Designing an antibody against a Shinella HEAT repeat protein

The surface this antibody covers is mostly loop: the N-terminal stretch of a HEAT repeat protein from Shinella, along with a neighbouring patch where a strand leads into a helix. The binder is an Fv, made of the variable domains VH and VL. All structures and binding effects here are inferred by computation, not observed in experiments.

Target: MNRSYWSRPVTFETTTLGVYRTISSTAEAARVLLDDWPVDEGAAWSVAQQKCLVALEGGIDHEEARQAFLKAAEEAGVFVRDS

Starting design: VH: EVQLVESGGGLVQPGGSLRLSCAASGFTFSDYDMNWVRQAPGKGLEWVGEIKSLANFGTTHYAESVKGRFTISRDDSKNSLYLQMNSLKTEDTAVYYCARYVQEINEGGYLVQYFDPWGQGTTVTVSS VL: DIVMTQTPLSLSVTPGQPASISCKSSQSITHDDEFNFLNWVLQKPGQSPQRLIYEASTRFSGVPDRFSGSGSGTDFTLKISRVEAEDVGVYYCMQYYDLITFGQGTKLEIK

Numbering is sequential along each chain and follows no antibody scheme. Binder residues carry VH or VL, and all others belong to the target. In the starting model, VH loops surround Y5 and reach from S4 to P9 and across to S24, S25, A27 and R31, while VL meets R3 and S7. Each step mutates the running best, which is at first the starting design.

What does VH G108N do in CDR-H3? Computed binding stays about level, and the mutation is not kept. Glycine and asparagine both hydrogen-bond to R8 through the backbone, so the new side chain appears to add little.

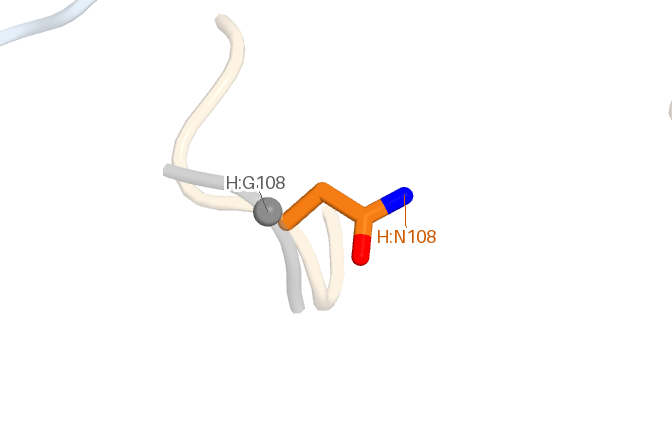
VH G108N, with the old residue in gray and the new in orange; target residues, blue in close-ups, are too distant to be drawn here. The close-ups each come from a single predicted structure, whose polar contacts are dashed; only those that persist from model to model count as bonds in the text.

How about a smaller side chain, VH G108A? It ranks about the same, so glycine stays. The backbone bond to R8 survives again, suggesting that it does not depend on glycine's special flexibility.

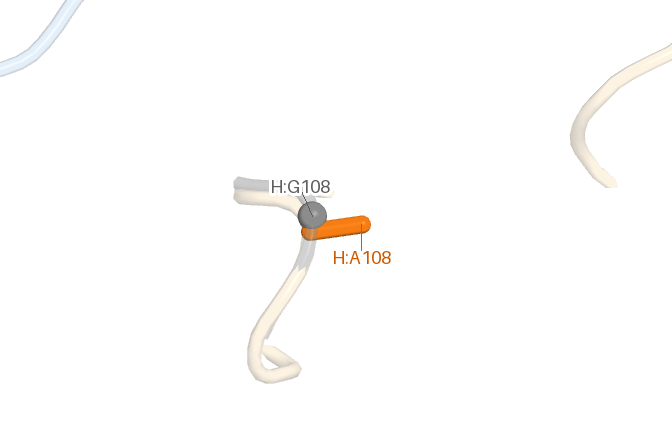
VH G108A, with no target residue near enough to draw.

What happens with VH N56Y in CDR-H2? The design ranks far worse. The asparagine hydrogen-bonds to Y5 and S25 and lies against Y5 and A27, whereas the mutant cannot be placed reliably on the target. A bulky ring probably does not fit this compact polar site.

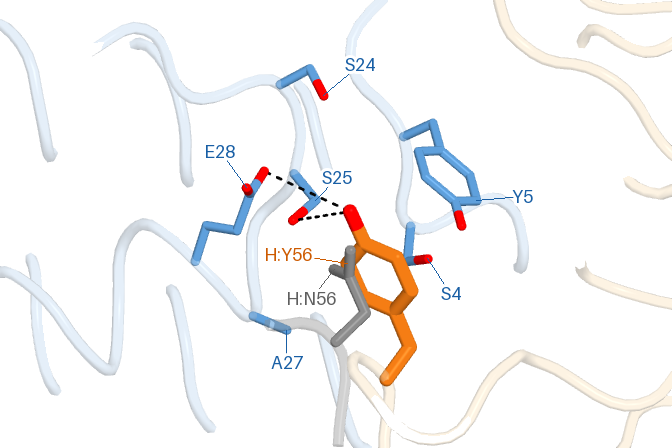
VH N56Y among target S4, Y5, S24, S25, A27 and E28.

How does VH A55I/L111F fare? Computed binding goes down sharply. VH A55 only grazes the target helix, but VH L111, in CDR-H3, nestles among Y5, P9 and S24 and bonds backbone to backbone with S7. The mutant has no dependable binding geometry. Crowding is plausible, though either mutation could be responsible.

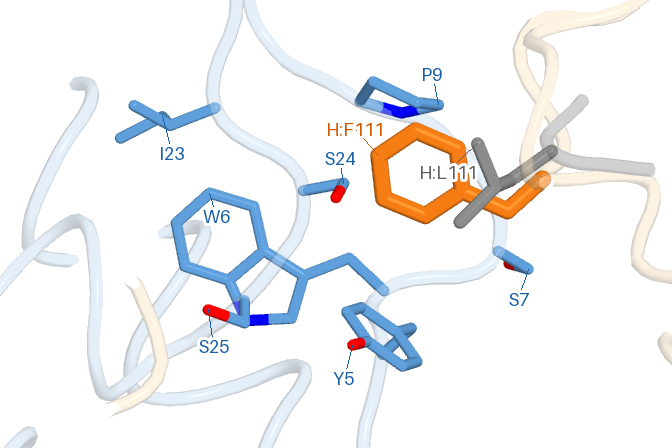
VH L111F overlaid on the earlier pose, near target Y5, S7, P9 and S24.

What about VH A55G/G108D with VL F35H? The combination is predicted to destabilize the complex greatly, and its position becomes uncertain. Beforehand, VH A55 makes only light contact, VH G108 bonds through its backbone, and VL F35, in CDR-L1, has no lasting contact. These interactions do not explain so large a loss.

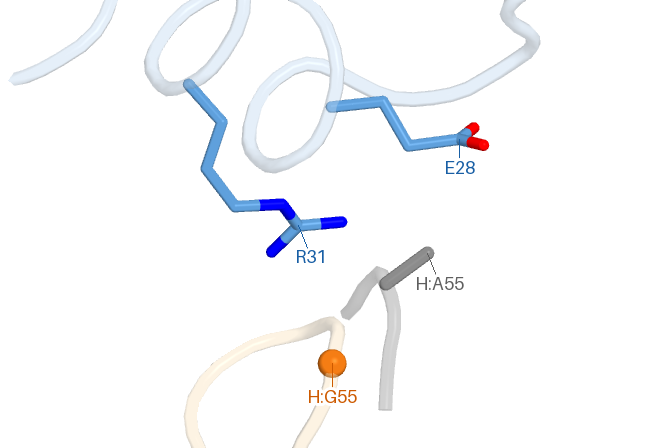
VH A55G beside target E28 and R31.

What comes of VL F37M in CDR-L1? It ranks better and becomes the running best. The phenylalanine rests against R3, while the methionine merely brushes S7, and VL H31 loses its hydrogen bond to S7. A flexible side chain may be easier to accommodate than a ring, but the contacts themselves do not account for the gain.

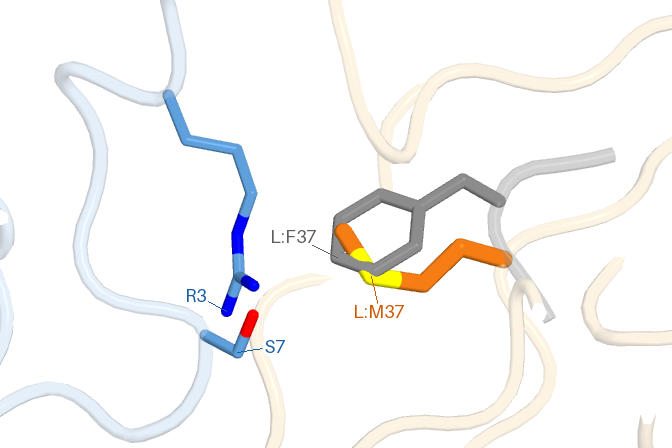
VL F37M with target R3 and S7.

Where does VH F57Y/L111M lead? It ranks far worse, with no trustworthy placement. VH F57 lies against A27 and R31, and VH L111 now touches Y5, S7, P9 and S24. Adding a hydroxyl and replacing a branched chain with a straight one both look conservative, yet at least one change, or their combination, seems to spoil the fit.

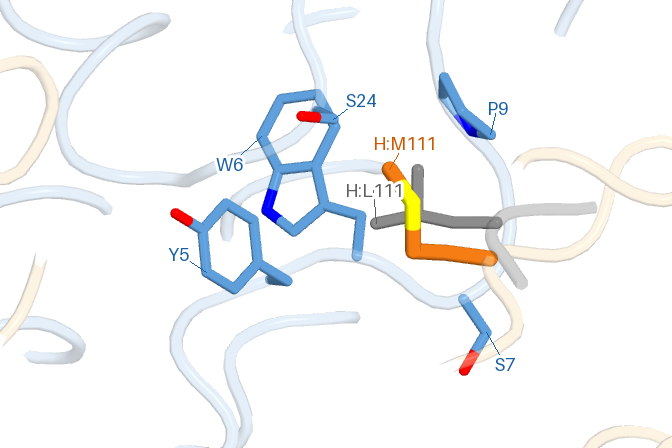
VH L111M among target Y5, W6, S7, P9 and S24.

What does a negative charge in CDR-H2, VH L54D, bring? Computed binding is essentially unchanged, and the running best stays. The leucine has no persistent contact at this stage, while aspartate makes a backbone hydrogen bond and a salt bridge with R31. The cost of pulling these charges away from water may offset their attraction.

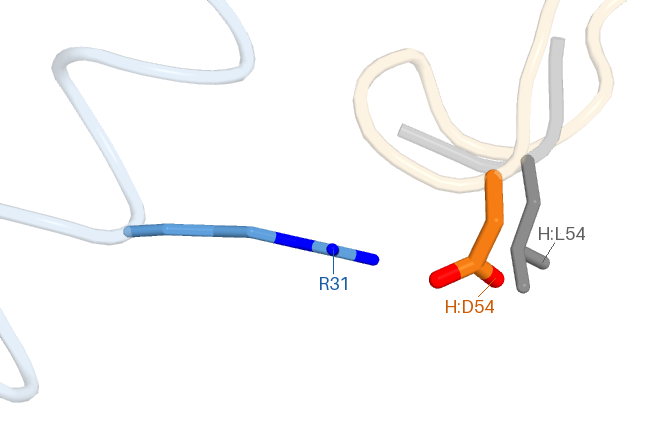
VH L54D next to target R31.

What is the effect of VH L111H? It is predicted to destabilize the complex severely. Leucine fills the space among Y5, S7, P9 and S24, and with a flat, polar histidine the model finds no convincing arrangement. This single mutation suggests that leucine's shape and hydrophobicity matter, consistent with the earlier variants carrying phenylalanine or methionine.

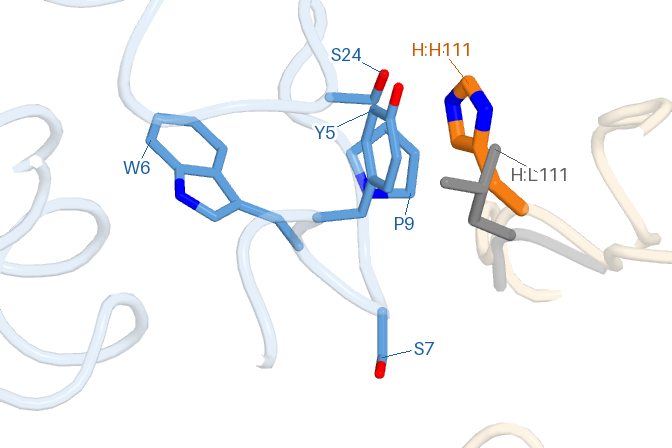
VH L111H overlaid on the earlier pose, with target Y5, W6, S7, P9 and S24.

How does the design respond to VH D33W/E50T/G109W? Computed binding goes far down, and the bound orientation is unresolved. VH D33, in CDR-H1, had hydrogen-bonded to Y5, while VH E50 skimmed N2 and VH G109 skimmed S7 through P9. The tryptophans may be too large, but no mutation is isolated.

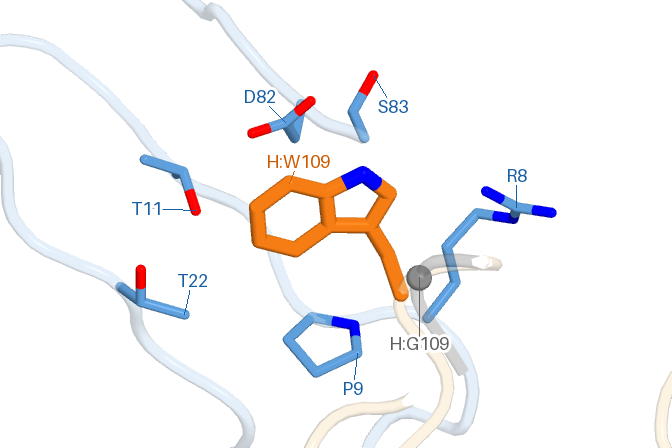
VH G109W overlaid on the earlier pose, near target R8, P9, T11, T22, D82 and S83.

And VH K52R/N56P? This pair ranks far worse and cannot be positioned with confidence. VH K52 hydrogen-bonds to S4, VH N56 does so to Y5 and S25, and both lean on Y5. Proline lacks asparagine's amide and constrains the loop, while arginine has a broader tip than lysine, so either could disrupt this network.

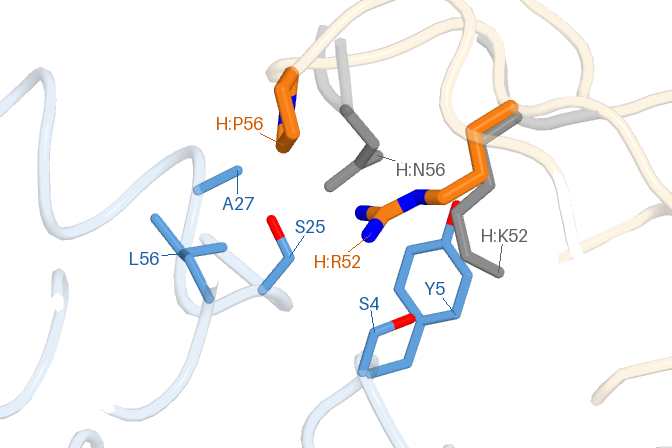
VH K52R/N56P overlaid on the earlier pose, near target S4, Y5, S25 and A27.

What follows from VH L54D/A55L with VL L99D? Computed binding goes up, and all three mutations are carried forward. Where alanine just reached A27, VH L55 rests on E28, and both new VH residues bond to R31 through their backbones. In CDR-L3, VL position 99 shifts its contact from N2 to M1. Meanwhile VH K52 eases off Y5. Since VH L54D alone was neutral, the gain probably involves the other mutations.

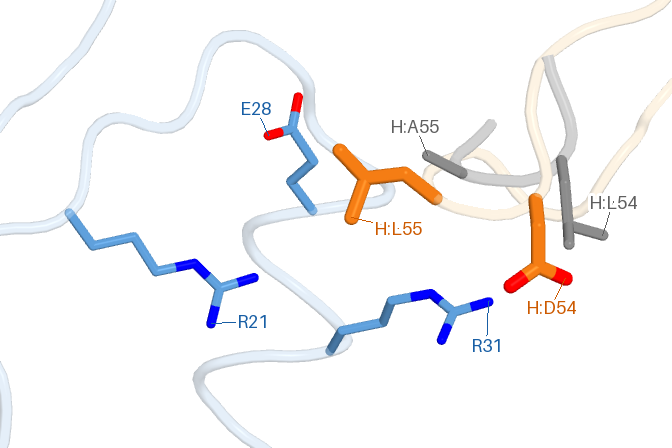
VH L54D/A55L with target R21, E28 and R31.

How does VH Y110I in CDR-H3 compare? It ranks worse. Tyrosine lies along S7 and R8 and hydrogen-bonds to R8. Isoleucine keeps only the packing with R8, and the backbone bond from VH G108 to R8 also disappears. A broad ring with a polar tip seems the better partner for this arginine.

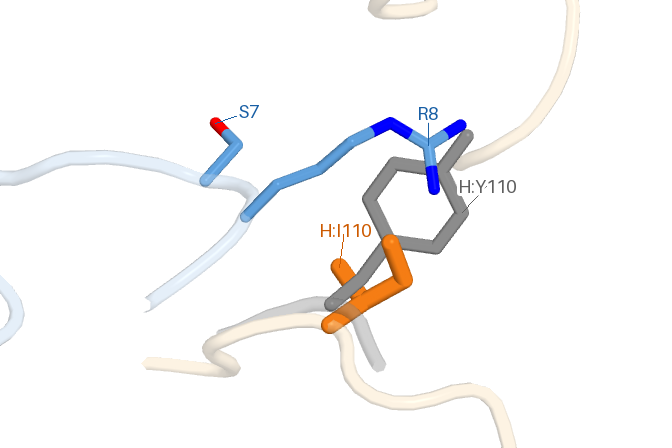
VH Y110I beside target S7 and R8.

What does VL F35Q change? The mutation is predicted to destabilize the complex. Phenylalanine hardly contacts S7, whereas glutamine hydrogen-bonds to it, so the contacts do not explain the decline. Perhaps the phenyl ring supports the shape of its own loop.

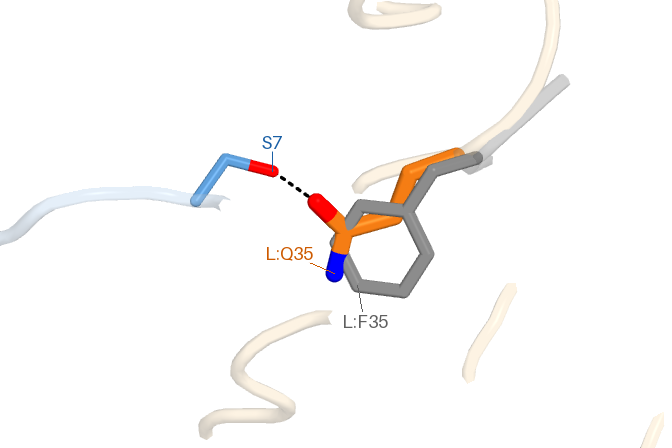
VL F35Q next to target S7.

How does VH S53N with VL H31E turn out? It is predicted to stabilize the complex and becomes the running best. Histidine simply rested on S7, while glutamate keeps that contact, hydrogen-bonds to S7 and forms a salt bridge with R3. Elsewhere, VH D33 settles against Y5, VH N56 bonds to E28 and VH H61 meets N2, although VH L111 loses its packing with S7 and VL D99 leaves M1. Charge pairing is a plausible cause, as VH position 53 has no sustained contact before or after, but neither mutation is tested alone.

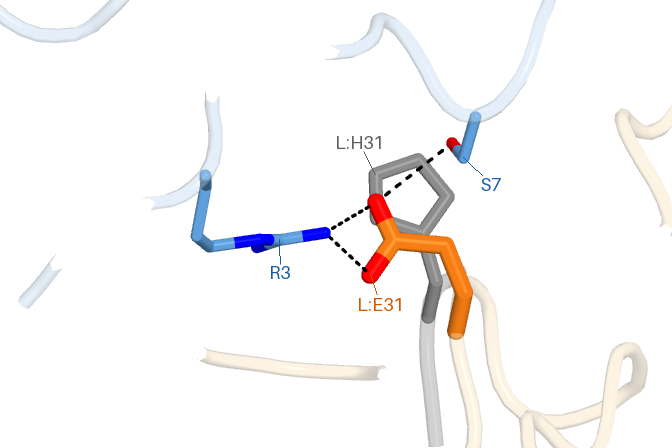
VL H31E with target R3 and S7.

What if VH K52F accompanies the reversal VL E31H? Computed binding goes down. Phenylalanine still touches Y5 but cannot make lysine's bond to S4, and histidine gives up the R3 salt bridge and the S7 hydrogen bond. Among other shifts, VH E50 and VH Y101 engage R3, apparently without making up for the lost polar contacts.

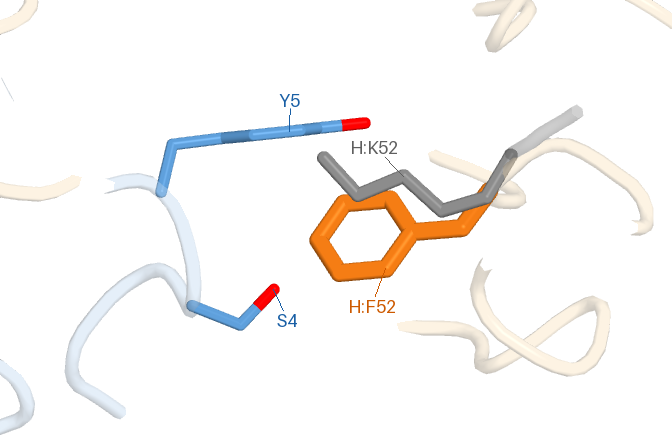
VH K52F beside target S4 and Y5.

Where does VH K52V/L55W with VL D99S land? It ranks worse. Tryptophan extends leucine's contact with E28 to R21 and R31, and serine preserves aspartate's backbone bond to N2. Valine, however, loses the S4 bond and scarcely reaches Y5. VH E50 picks up S4, but VH N56 slips off Y5 and VL Y97 loses a hydrogen bond to R3. These losses may outweigh the broader coverage.

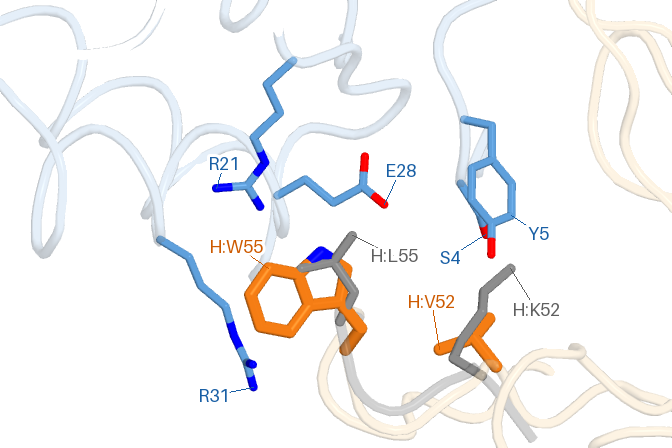
VH K52V/L55W with target S4, Y5, R21, E28 and R31.

What is the result of VH L55F/Q103Y? The pair is predicted to destabilize the complex. Phenylalanine reaches beyond E28 to R21, I23 and R31, while tyrosine, in CDR-H3, keeps glutamine's contact with Y5 and adds a hydrogen bond to E28. Yet VH N56 no longer sits against Y5, nor VH H61 against N2. The larger rings may gain their contacts by displacing the rest of the interface.

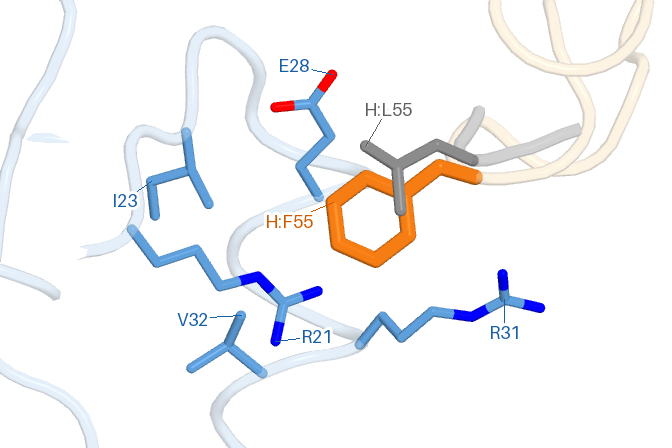
VH L55F among target R21, I23, E28, R31 and V32.

The best design overall combines VH S53N/L54D/A55L with VL H31E/F37M/L99D. It ranks far better than the start, and its interface is predicted with confidence.

Final design: VH: EVQLVESGGGLVQPGGSLRLSCAASGFTFSDYDMNWVRQAPGKGLEWVGEIKNDLNFGTTHYAESVKGRFTISRDDSKNSLYLQMNSLKTEDTAVYYCARYVQEINEGGYLVQYFDPWGQGTTVTVSS VL: DIVMTQTPLSLSVTPGQPASISCKSSQSITEDDEFNMLNWVLQKPGQSPQRLIYEASTRFSGVPDRFSGSGSGTDFTLKISRVEAEDVGVYYCMQYYDDITFGQGTKLEIK

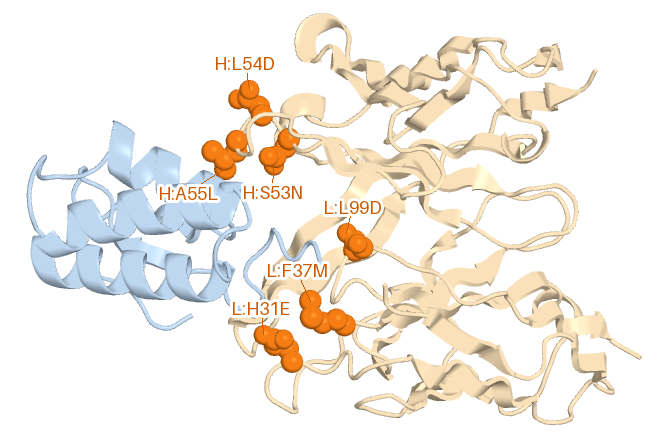
The final complex, with the target in pale blue, the binder in pale orange and side chains that differ from the start as orange spheres.

Against this target, the predictions favor a close fit around Y5, supplied by polar VH D33, VH K52, VH N56 and VH Q103 and by hydrophobic VH L111. Single mutations most clearly support the compact asparagine at VH 56, the leucine at VH 111 and the tyrosine at VH 110 beside R8. They also favor methionine at VL 37 and phenylalanine at VL 35, for reasons the contacts leave open.

Evidence from combined mutations points to an acidic VL 31 facing R3 and S7, a lysine at VH 52 reaching S4, and a medium-sized hydrophobic VH 55 joining VH F57 on the helix. In the final model, VL Y97, VL D98 and VL D99 hold the target's first residues, partly through backbone bonds. The predictions argue against adding rings or bulk around Y5, and against assuming that an extra hydrogen bond, salt bridge or patch of contact will raise computed binding.